The target was a bacterial HTH-type transcriptional regulator.

Target sequence: MSNSSRRAAAARLLKSAALFAALGDGTRLEIVAKLADGSQQSITQLTAGADVTRQAITKHLHVLETAGIVQSTKRGRETLFALQPRSLEEAQRALAAIAVQWDAALGRLKTFVEE

Starting binder sequence: DDAIEAFLAAAETFVRQTLRFLRRRGLRGSPEATYLRSILRKIKRQRRALRRARRLRRRRRRRRS

Folding the sequences together gives this model.
């Protein structure tokens, strides 16, 4: 495997890491779960029943939006949030790769590091 | 090297948080939770192996220089 291919693989892993980092929080997982049916919801709706403040929900939504997991749309005076389904598909593929081909990928990187 | 460590660390946090989420919903016995626990074990094992390999490579470079 060429050095150029190794750098490309590393960059892809870092993008996947950012996605997992955004999903690695209990409150953000609750937000994702509320949006899982494909609905669009306001910050007020997403804050309803939550154990955290509206300000915290707003911060979590910005983290999710920056990672590409949710997208926002203005509707009149409201901002509505919905899941971006392609980002969740990317997360699923990254998790499956850990389960199936991880030893092979790690073995190649280990060999590179040891040369 | 740093990229794969960052990926594994983020994946571990995600899997741990998802397992907690499932437990809070009464789904700790679900097939999804069982799958994620197996993934967590693999992540932890591979993080140990990666750190060991990096230590050995650094020792070899120091001896040669």
């Amino acid at each position: 495997m060429s050095n150029s291919s190794r750098r490309a693989a590393a960059a892809r892993l870092l993008k996947s890491a950012a996605l997992f980092a955004a999903l690695g929080d209990g409150t953000r997982l609750e937000i994702v779960a509320k949006l899982a049916d494909g609905s669009q919801q306001s910050i007020t709706q997403l804050t309803a029943g939550a154990d955290v403040t509206r300000q915290a929900i707003t911060k979590h939504l910005h983290v999710l939006e920056t990672a590409g997991i949710v997208q926002s749309t203005k509707r009149g005076r409201e901002t509505l949030f919905a899941l971006q389904p392609r980002s969740l598909e990317e997360a699923q593929r990254a998790l499956a790769a850990i389960a199936v081909q991880w030893d092979a990928a790690l073995g190649r990187l280990k060999t590179f590091v040891e040369e | 090297d740093d990229a794969i460590e960052a990926f594994l660390a983020a994946a571990e946090t995600f899997v741990r948080q998802t397992l907690r989420f499932l437990r809070r919903r009464g789904l700790r016995g679900s097939p999804e939770a069982t799958y994620l626990r197996s993934i967590l074990r693999k992540i932890k094992r591979q993080r140990r192996a990666l750190r060991r390999a990096r230590r050995l490579r650094r020792r070899r470079r120091r001896r040669r220089s």

All structures and binding outcomes described here were predicted by computation, and none was measured experimentally.

## Trial 1: position 10

The change p.Ala10Asp replaced a binder alanine that rested against target Ala17 and Phe20. The variant ranked far lower than the starting design and had no reliable binding pose. A carboxylate was probably too large and too costly to desolvate in this snug, nonpolar site.

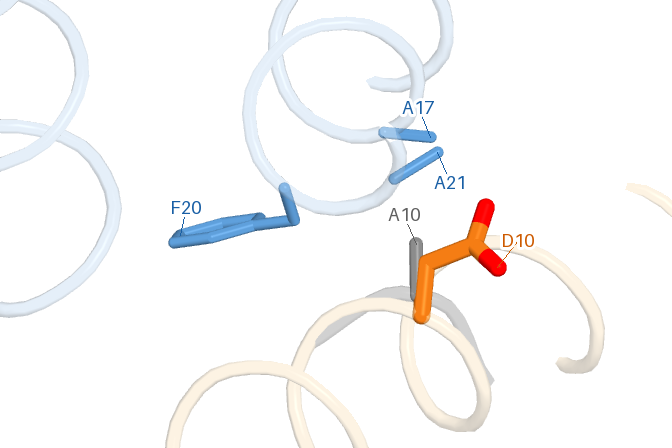
The p.Ala10Asp site, with the old side chain in gray, the new one in orange, and target Ala17, Phe20 and Ala21 in blue. These views use one predicted model apiece and draw its polar contacts as dashes; some don't hold up in repeat predictions, and the text doesn't count them.

## Trial 2: positions 6, 7 and 14

Before p.Ala6Gln/p.Phe7Arg/p.Phe14Val, binder Ala6 grazed target Leu14 and Ala17, while the two phenylalanines flanked target Phe20 and together reached Leu13, Leu23, Leu95 and Ile98, among others. The predicted loss was large. No pose was assigned with confidence, possibly because two rings had left the hydrophobic interface at once.

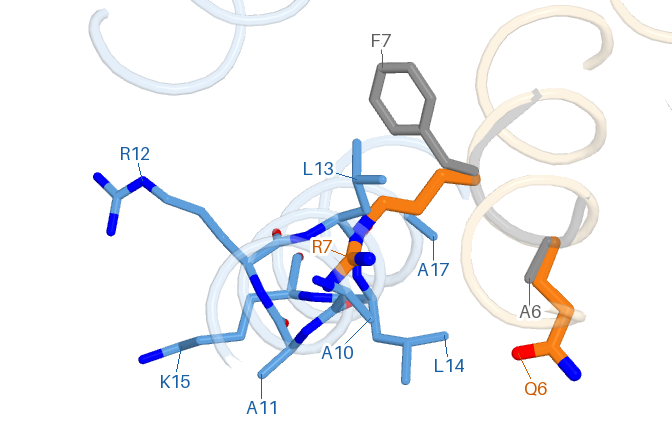
The p.Ala6Gln/p.Phe7Arg changes, overlaid on the earlier pose near target Leu13, Leu14 and Ala17.

## Trial 3: position 21

With p.Phe21Ala, the binder exchanged a ring lying across target Leu29, Glu30 and Ala33 for a methyl group. The modelled interface deteriorated sharply. Alanine made no consistent target contact, suggesting that this position needed bulk to reach the opposing helix.

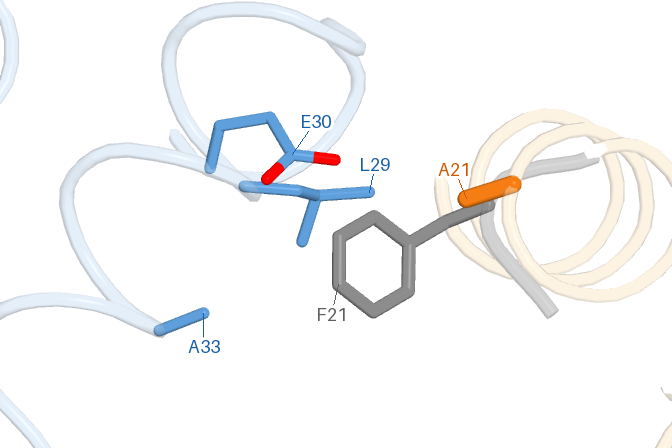
The p.Phe21Ala site beside target Leu29, Glu30 and Ala33.

## Trial 4: position 43

In the binder's second helix, p.Ile43Met altered a residue touching target Ile98. The variant ranked lower. Methionine kept the same partner, so the contacts did not explain the difference.

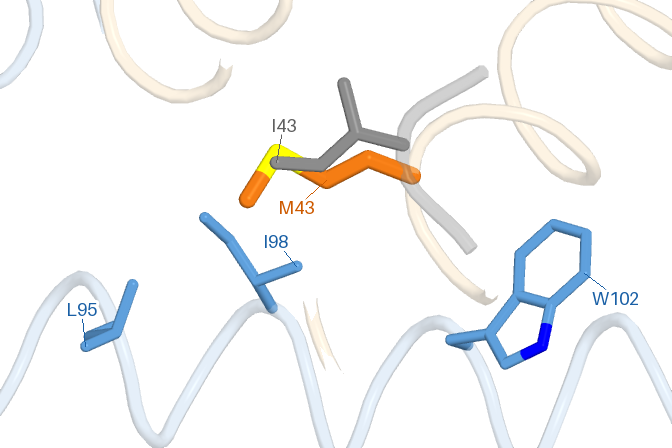
The p.Ile43Met site with target Leu95, Ile98 and Trp102.

## Trial 5: position 36

The change p.Leu36His put a more polar side chain where leucine had only brushed target Leu95. It brought a predicted gain, and the variant became the working design. Histidine touched that residue just as lightly, and binder Tyr35 lost its contact with target Ala99, leaving the gain without an evident cause.

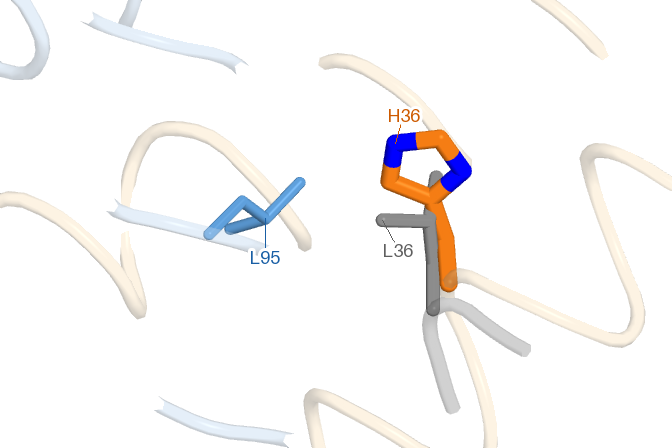
The p.Leu36His site near target Leu95.

## Trial 6: position 7

The ring removed by p.Phe7Gln had contacted target Leu13, Ser16, Phe20, Ala94 and Ile98. The modelled interface improved, and the change was kept. Glutamine still met target Leu13 and Phe20 and formed a hydrogen bond to Ser16. Binder Leu8, Ala10 and Val15 gained contacts with target Ile98, Ala21 and Leu95, respectively, while binder Ile43 parted from target Ile98. The hydrogen bond and repacking may have outweighed the loss of the ring.

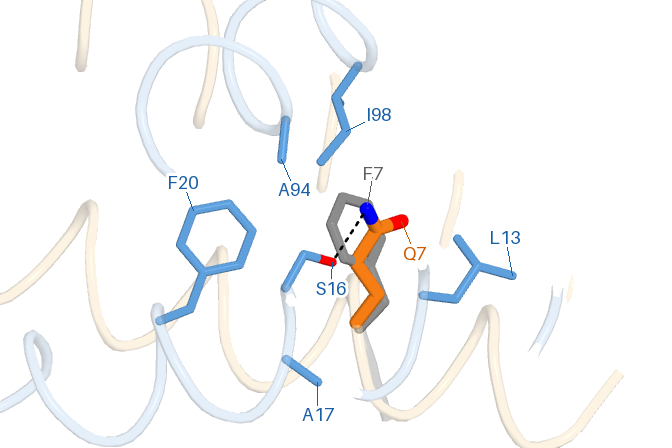
The p.Phe7Gln site among target Leu13, Ser16, Phe20 and Ile98.

## Trial 7: positions 4, 14 and 45

Ahead of p.Ile4Gln/p.Phe14Tyr/p.Arg45Glu, the isoleucine skimmed target Leu13, the phenylalanine lay against target Phe20 and Leu23, and the arginine met target Trp102. The combination ranked higher and was carried forward. All these contacts persisted, and binder Gln4 also grazed target Gln101. Tyrosine preserved the aromatic packing, but the gain could not be traced to any one change.

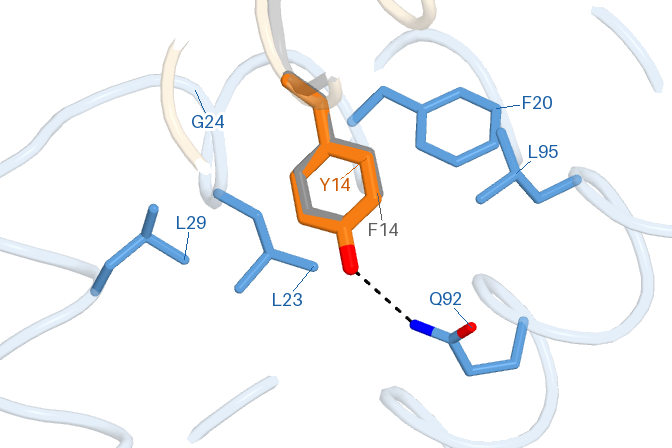
The p.Phe14Tyr site with target Phe20, Leu23 and Leu95.

## Trial 8: position 11

The change p.Ala11Pro affected a first-helix alanine facing target Phe20. It was expected to hurt and was dropped. Proline kept that contact and binder Tyr14 reached target Leu95, but binder Ala3 lost target Ala10, Leu13 and Leu14. Lacking a backbone amide hydrogen, proline may have distorted the start of the helix.

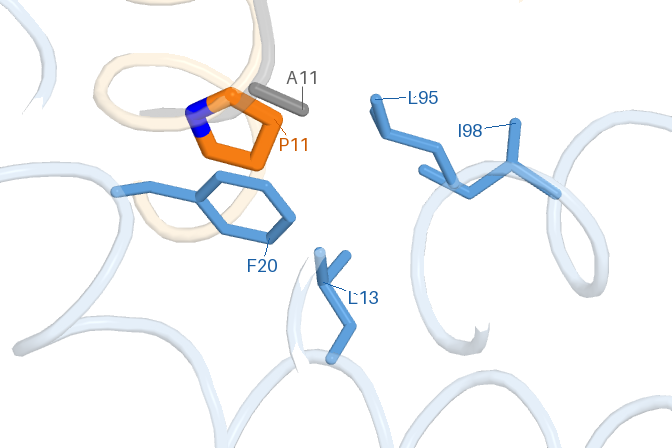
The p.Ala11Pro site near target Leu13 and Phe20.

## Trial 9: positions 14, 17 and 45

In p.Tyr14Glu/p.Gln17Leu/p.Glu45Gln, the outgoing tyrosine had touched target Phe20 and Leu23, and the glutamate target Trp102. Binder Gln17 had lain along target Gly24 and Asp25, hydrogen bonding to the Gly26 backbone. A large predicted loss followed, with no dependable pose. Charge in the hydrophobic patch and removal of that hydrogen bond were both plausible causes.

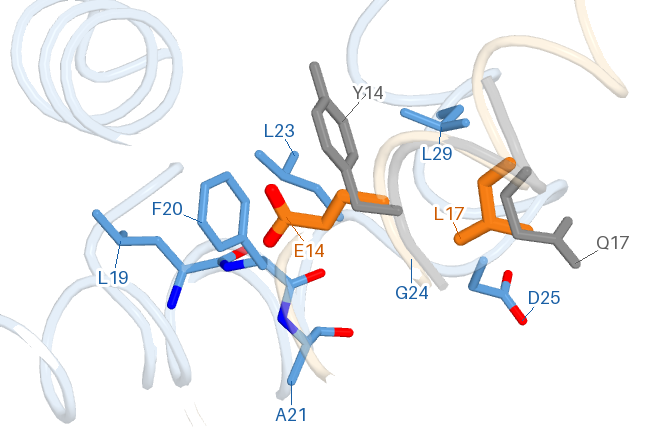
The p.Tyr14Glu/p.Gln17Leu changes, superposed on the earlier pose beside target Phe20, Leu23, Gly24 and Asp25.

## Trial 10: position 45

The change p.Glu45Asp shortened an acidic side chain adjoining target Trp102. The ranking was essentially unchanged, and glutamate stayed. Aspartate still reached the tryptophan, so the extra methylene appeared unimportant.

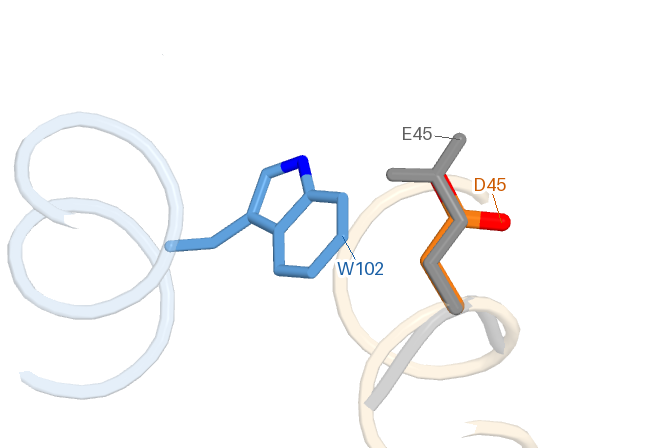
The p.Glu45Asp site beside target Trp102.

## Trial 11: position 18

The threonine replaced in p.Thr18Leu made only glancing contact with target Leu29. The predicted effect was neutral, and the change was not adopted. Leucine's contact was equally marginal, so its added hydrophobic surface probably went unused.

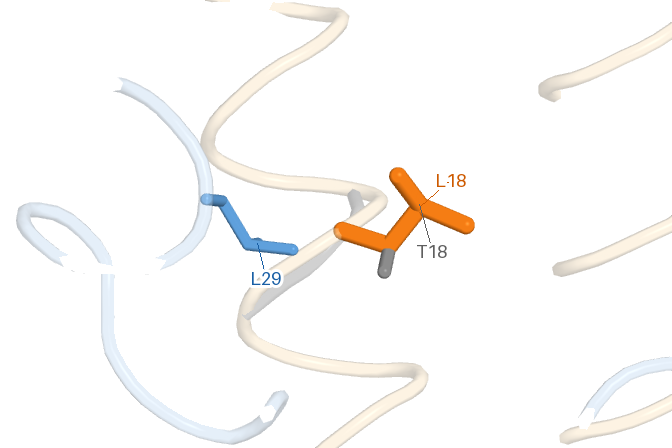
The p.Thr18Leu site near target Leu29.

## Trial 12: positions 10, 25 and 45

The changes p.Ala10Pro/p.Arg25Tyr/p.Glu45Tyr replaced an alanine against target Ala17 and Phe20, an arginine salt-bridged to target Glu30, and a glutamate on target Trp102. The variant ranked far below the working design. Those partners remained and proline added target Ala21, but the salt bridge gave way to a hydrogen bond and packing, and binder Ala3 lost target Leu13 and Leu14. Helix distortion and lost charge pairing may both have contributed.

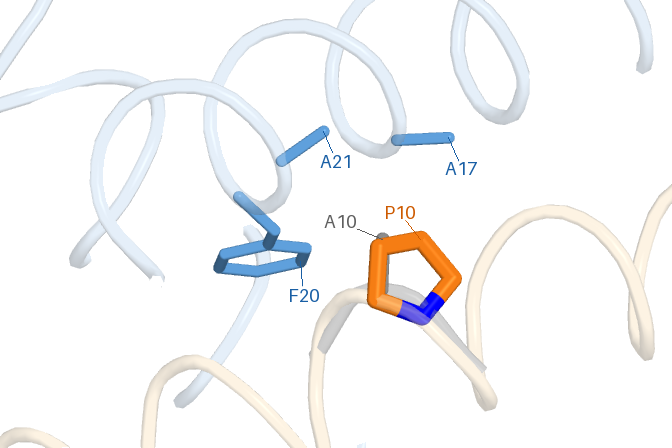
The p.Ala10Pro site facing target Ala17, Phe20 and Ala21.

## Trial 13: position 14

Alone, p.Tyr14Asn substituted a small amide for the ring contacting target Phe20 and Leu23. The modelled interface deteriorated severely, and the binder could not be placed reliably. Asparagine presumably lacked the size and nonpolar surface to cover this patch.

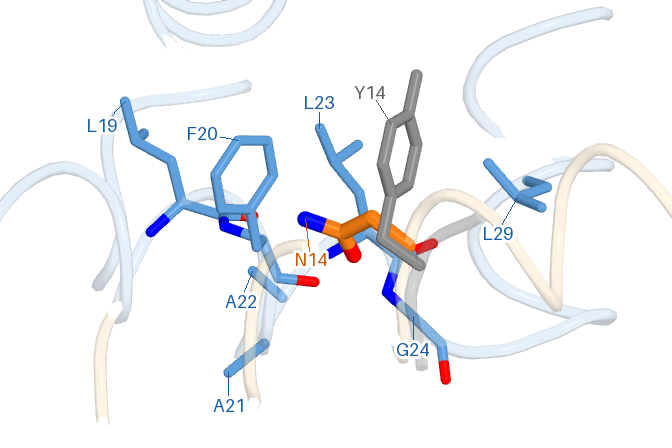
The p.Tyr14Asn change, laid onto the earlier pose near target Phe20 and Leu23.

## Trial 14: positions 7, 10 and 17

The set p.Gln7Asp/p.Ala10Ser/p.Gln17Glu altered the glutamines hydrogen bonded to target Ser16 and Gly26, along with the alanine against target Ala17 and Phe20. It was expected to hurt greatly, and no convincing pose emerged. Desolvating two carboxylates and a hydroxyl may have been costly, although their effects were not separated.

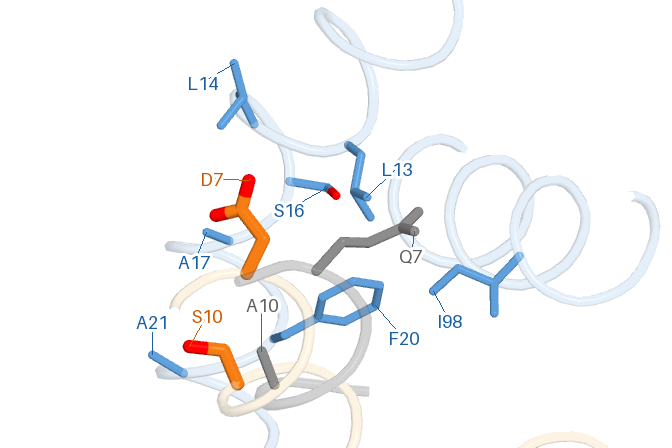
The p.Gln7Asp/p.Ala10Ser sites with target Ser16, Ala17 and Phe20.

## Trial 15: position 42

The lysine exchanged in p.Lys42Ile lay against target Ala99 and Trp102 and formed a salt bridge with Asp103. The variant ranked about level with the working design, which was retained. Isoleucine kept both packing contacts without the salt bridge, suggesting that this charge pair was dispensable.

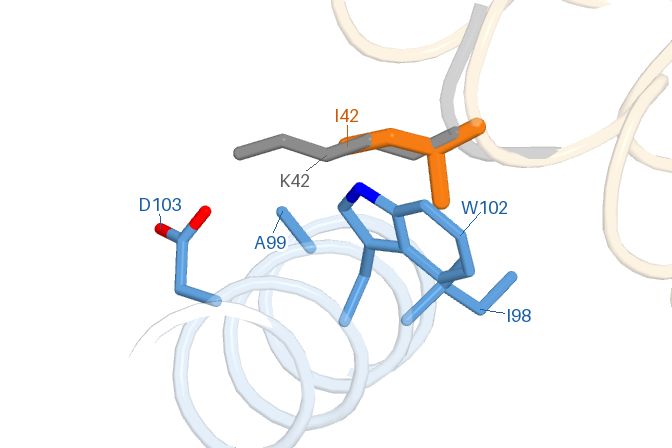
The p.Lys42Ile site beside target Ala99, Trp102 and Asp103.

## Trial 16: positions 8, 14 and 21

Before p.Leu8Met/p.Tyr14Ile/p.Phe21Tyr, the leucine touched target Ile98, the tyrosine target Phe20 and Leu23, and the phenylalanine target Leu29, Glu30 and Ala33. The outcome was a large predicted loss, with the pose left uncertain. Removing the ring at binder position 14 was a plausible cause, though the other changes may have contributed.

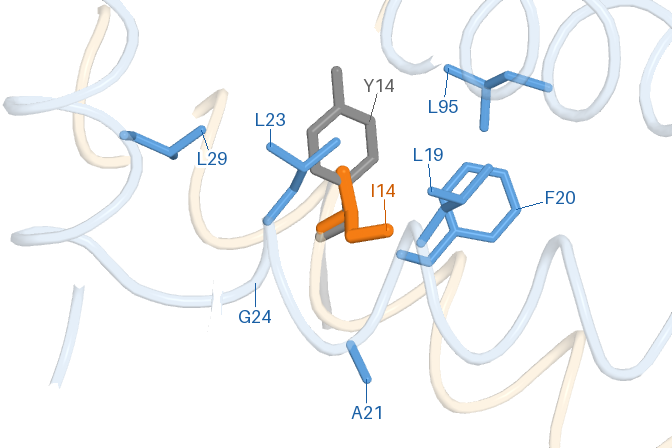
The p.Tyr14Ile change, overlaid on the earlier pose with target Phe20, Leu23 and Leu95.

## Trial 17: positions 4, 14 and 17

The changes p.Gln4Asp/p.Tyr14His/p.Gln17Lys involved, in order, light contacts with target Leu13 and Gln101, packing against target Phe20 and Leu23, and contacts along the target's Gly24 to Gly26 loop. The variant ranked much lower and lacked a trustworthy pose. Histidine may have been too small and polar for its site, or lysine poorly matched to the loop.

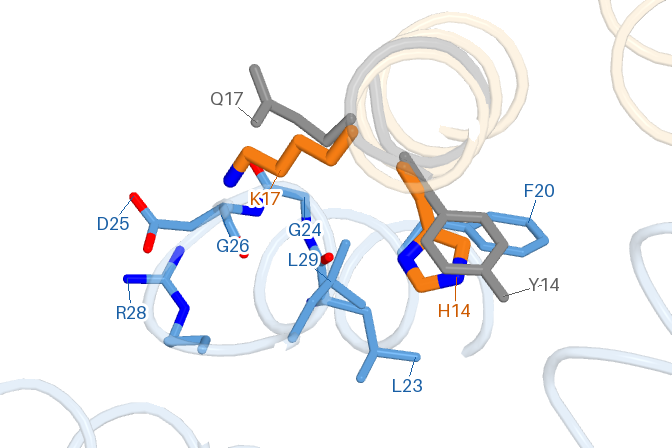
The p.Tyr14His/p.Gln17Lys changes, superposed on the earlier pose near target Phe20, Leu23 and Gly26.

## Trial 18: positions 10, 11 and 21

With p.Ala10Leu/p.Ala11Gln/p.Phe21Gln, two alanines bordering target Phe20 were enlarged, and the ring on target Leu29, Glu30 and Ala33 became an amide. The modelled interface deteriorated greatly, leaving no well-defined placement. Crowding at one site and lost packing at the other were possible reasons.

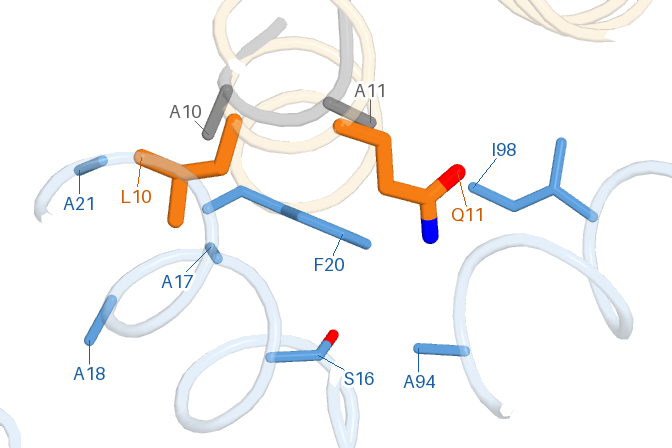
The p.Ala10Leu/p.Ala11Gln changes, laid onto the earlier pose beside target Ala17, Phe20 and Ala21.

## What the predictions favored

The best design came from trial 7 and carried p.Ile4Gln/p.Phe7Gln/p.Phe14Tyr/p.Leu36His/p.Arg45Glu. It ranked far higher than the start, with a confidently predicted interface.

Final binder sequence: DDAQEAQLAAAETYVRQTLRFLRRRGLRGSPEATYHRSILRKIKEQRRALRRARRLRRRRRRRRS

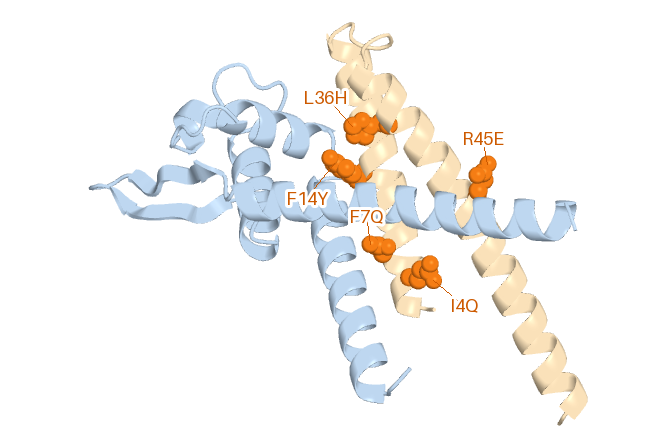
The final complex, with the target in pale blue, the binder in pale orange and the changed side chains as orange spheres.

The binder's first helix carried most of the modelled interface. The predictions favored a large aromatic residue at position 14 against target Phe20 and Leu23, phenylalanine at 21 against target Leu29, Glu30 and Ala33, and alanines at 10 and 11 beside target Phe20. Glutamine, which hydrogen bonded to target Ser16, was preferred to phenylalanine at binder position 7. Binder Gln17 bonded to the target's Gly26 backbone, and binder Arg24 and Arg25 paired with target Glu30, although none of these three was tested alone.

The second helix, which faced the target from Leu95 to Asp103, was more tolerant. It accepted isoleucine at 42 and aspartate at 45, while the predictions preferred histidine to leucine at 36 and isoleucine to methionine at 43. Above all, they argued against removing the rings at binder positions 14 and 21, placing an acidic residue at 10, or putting proline in the contact face of the first helix.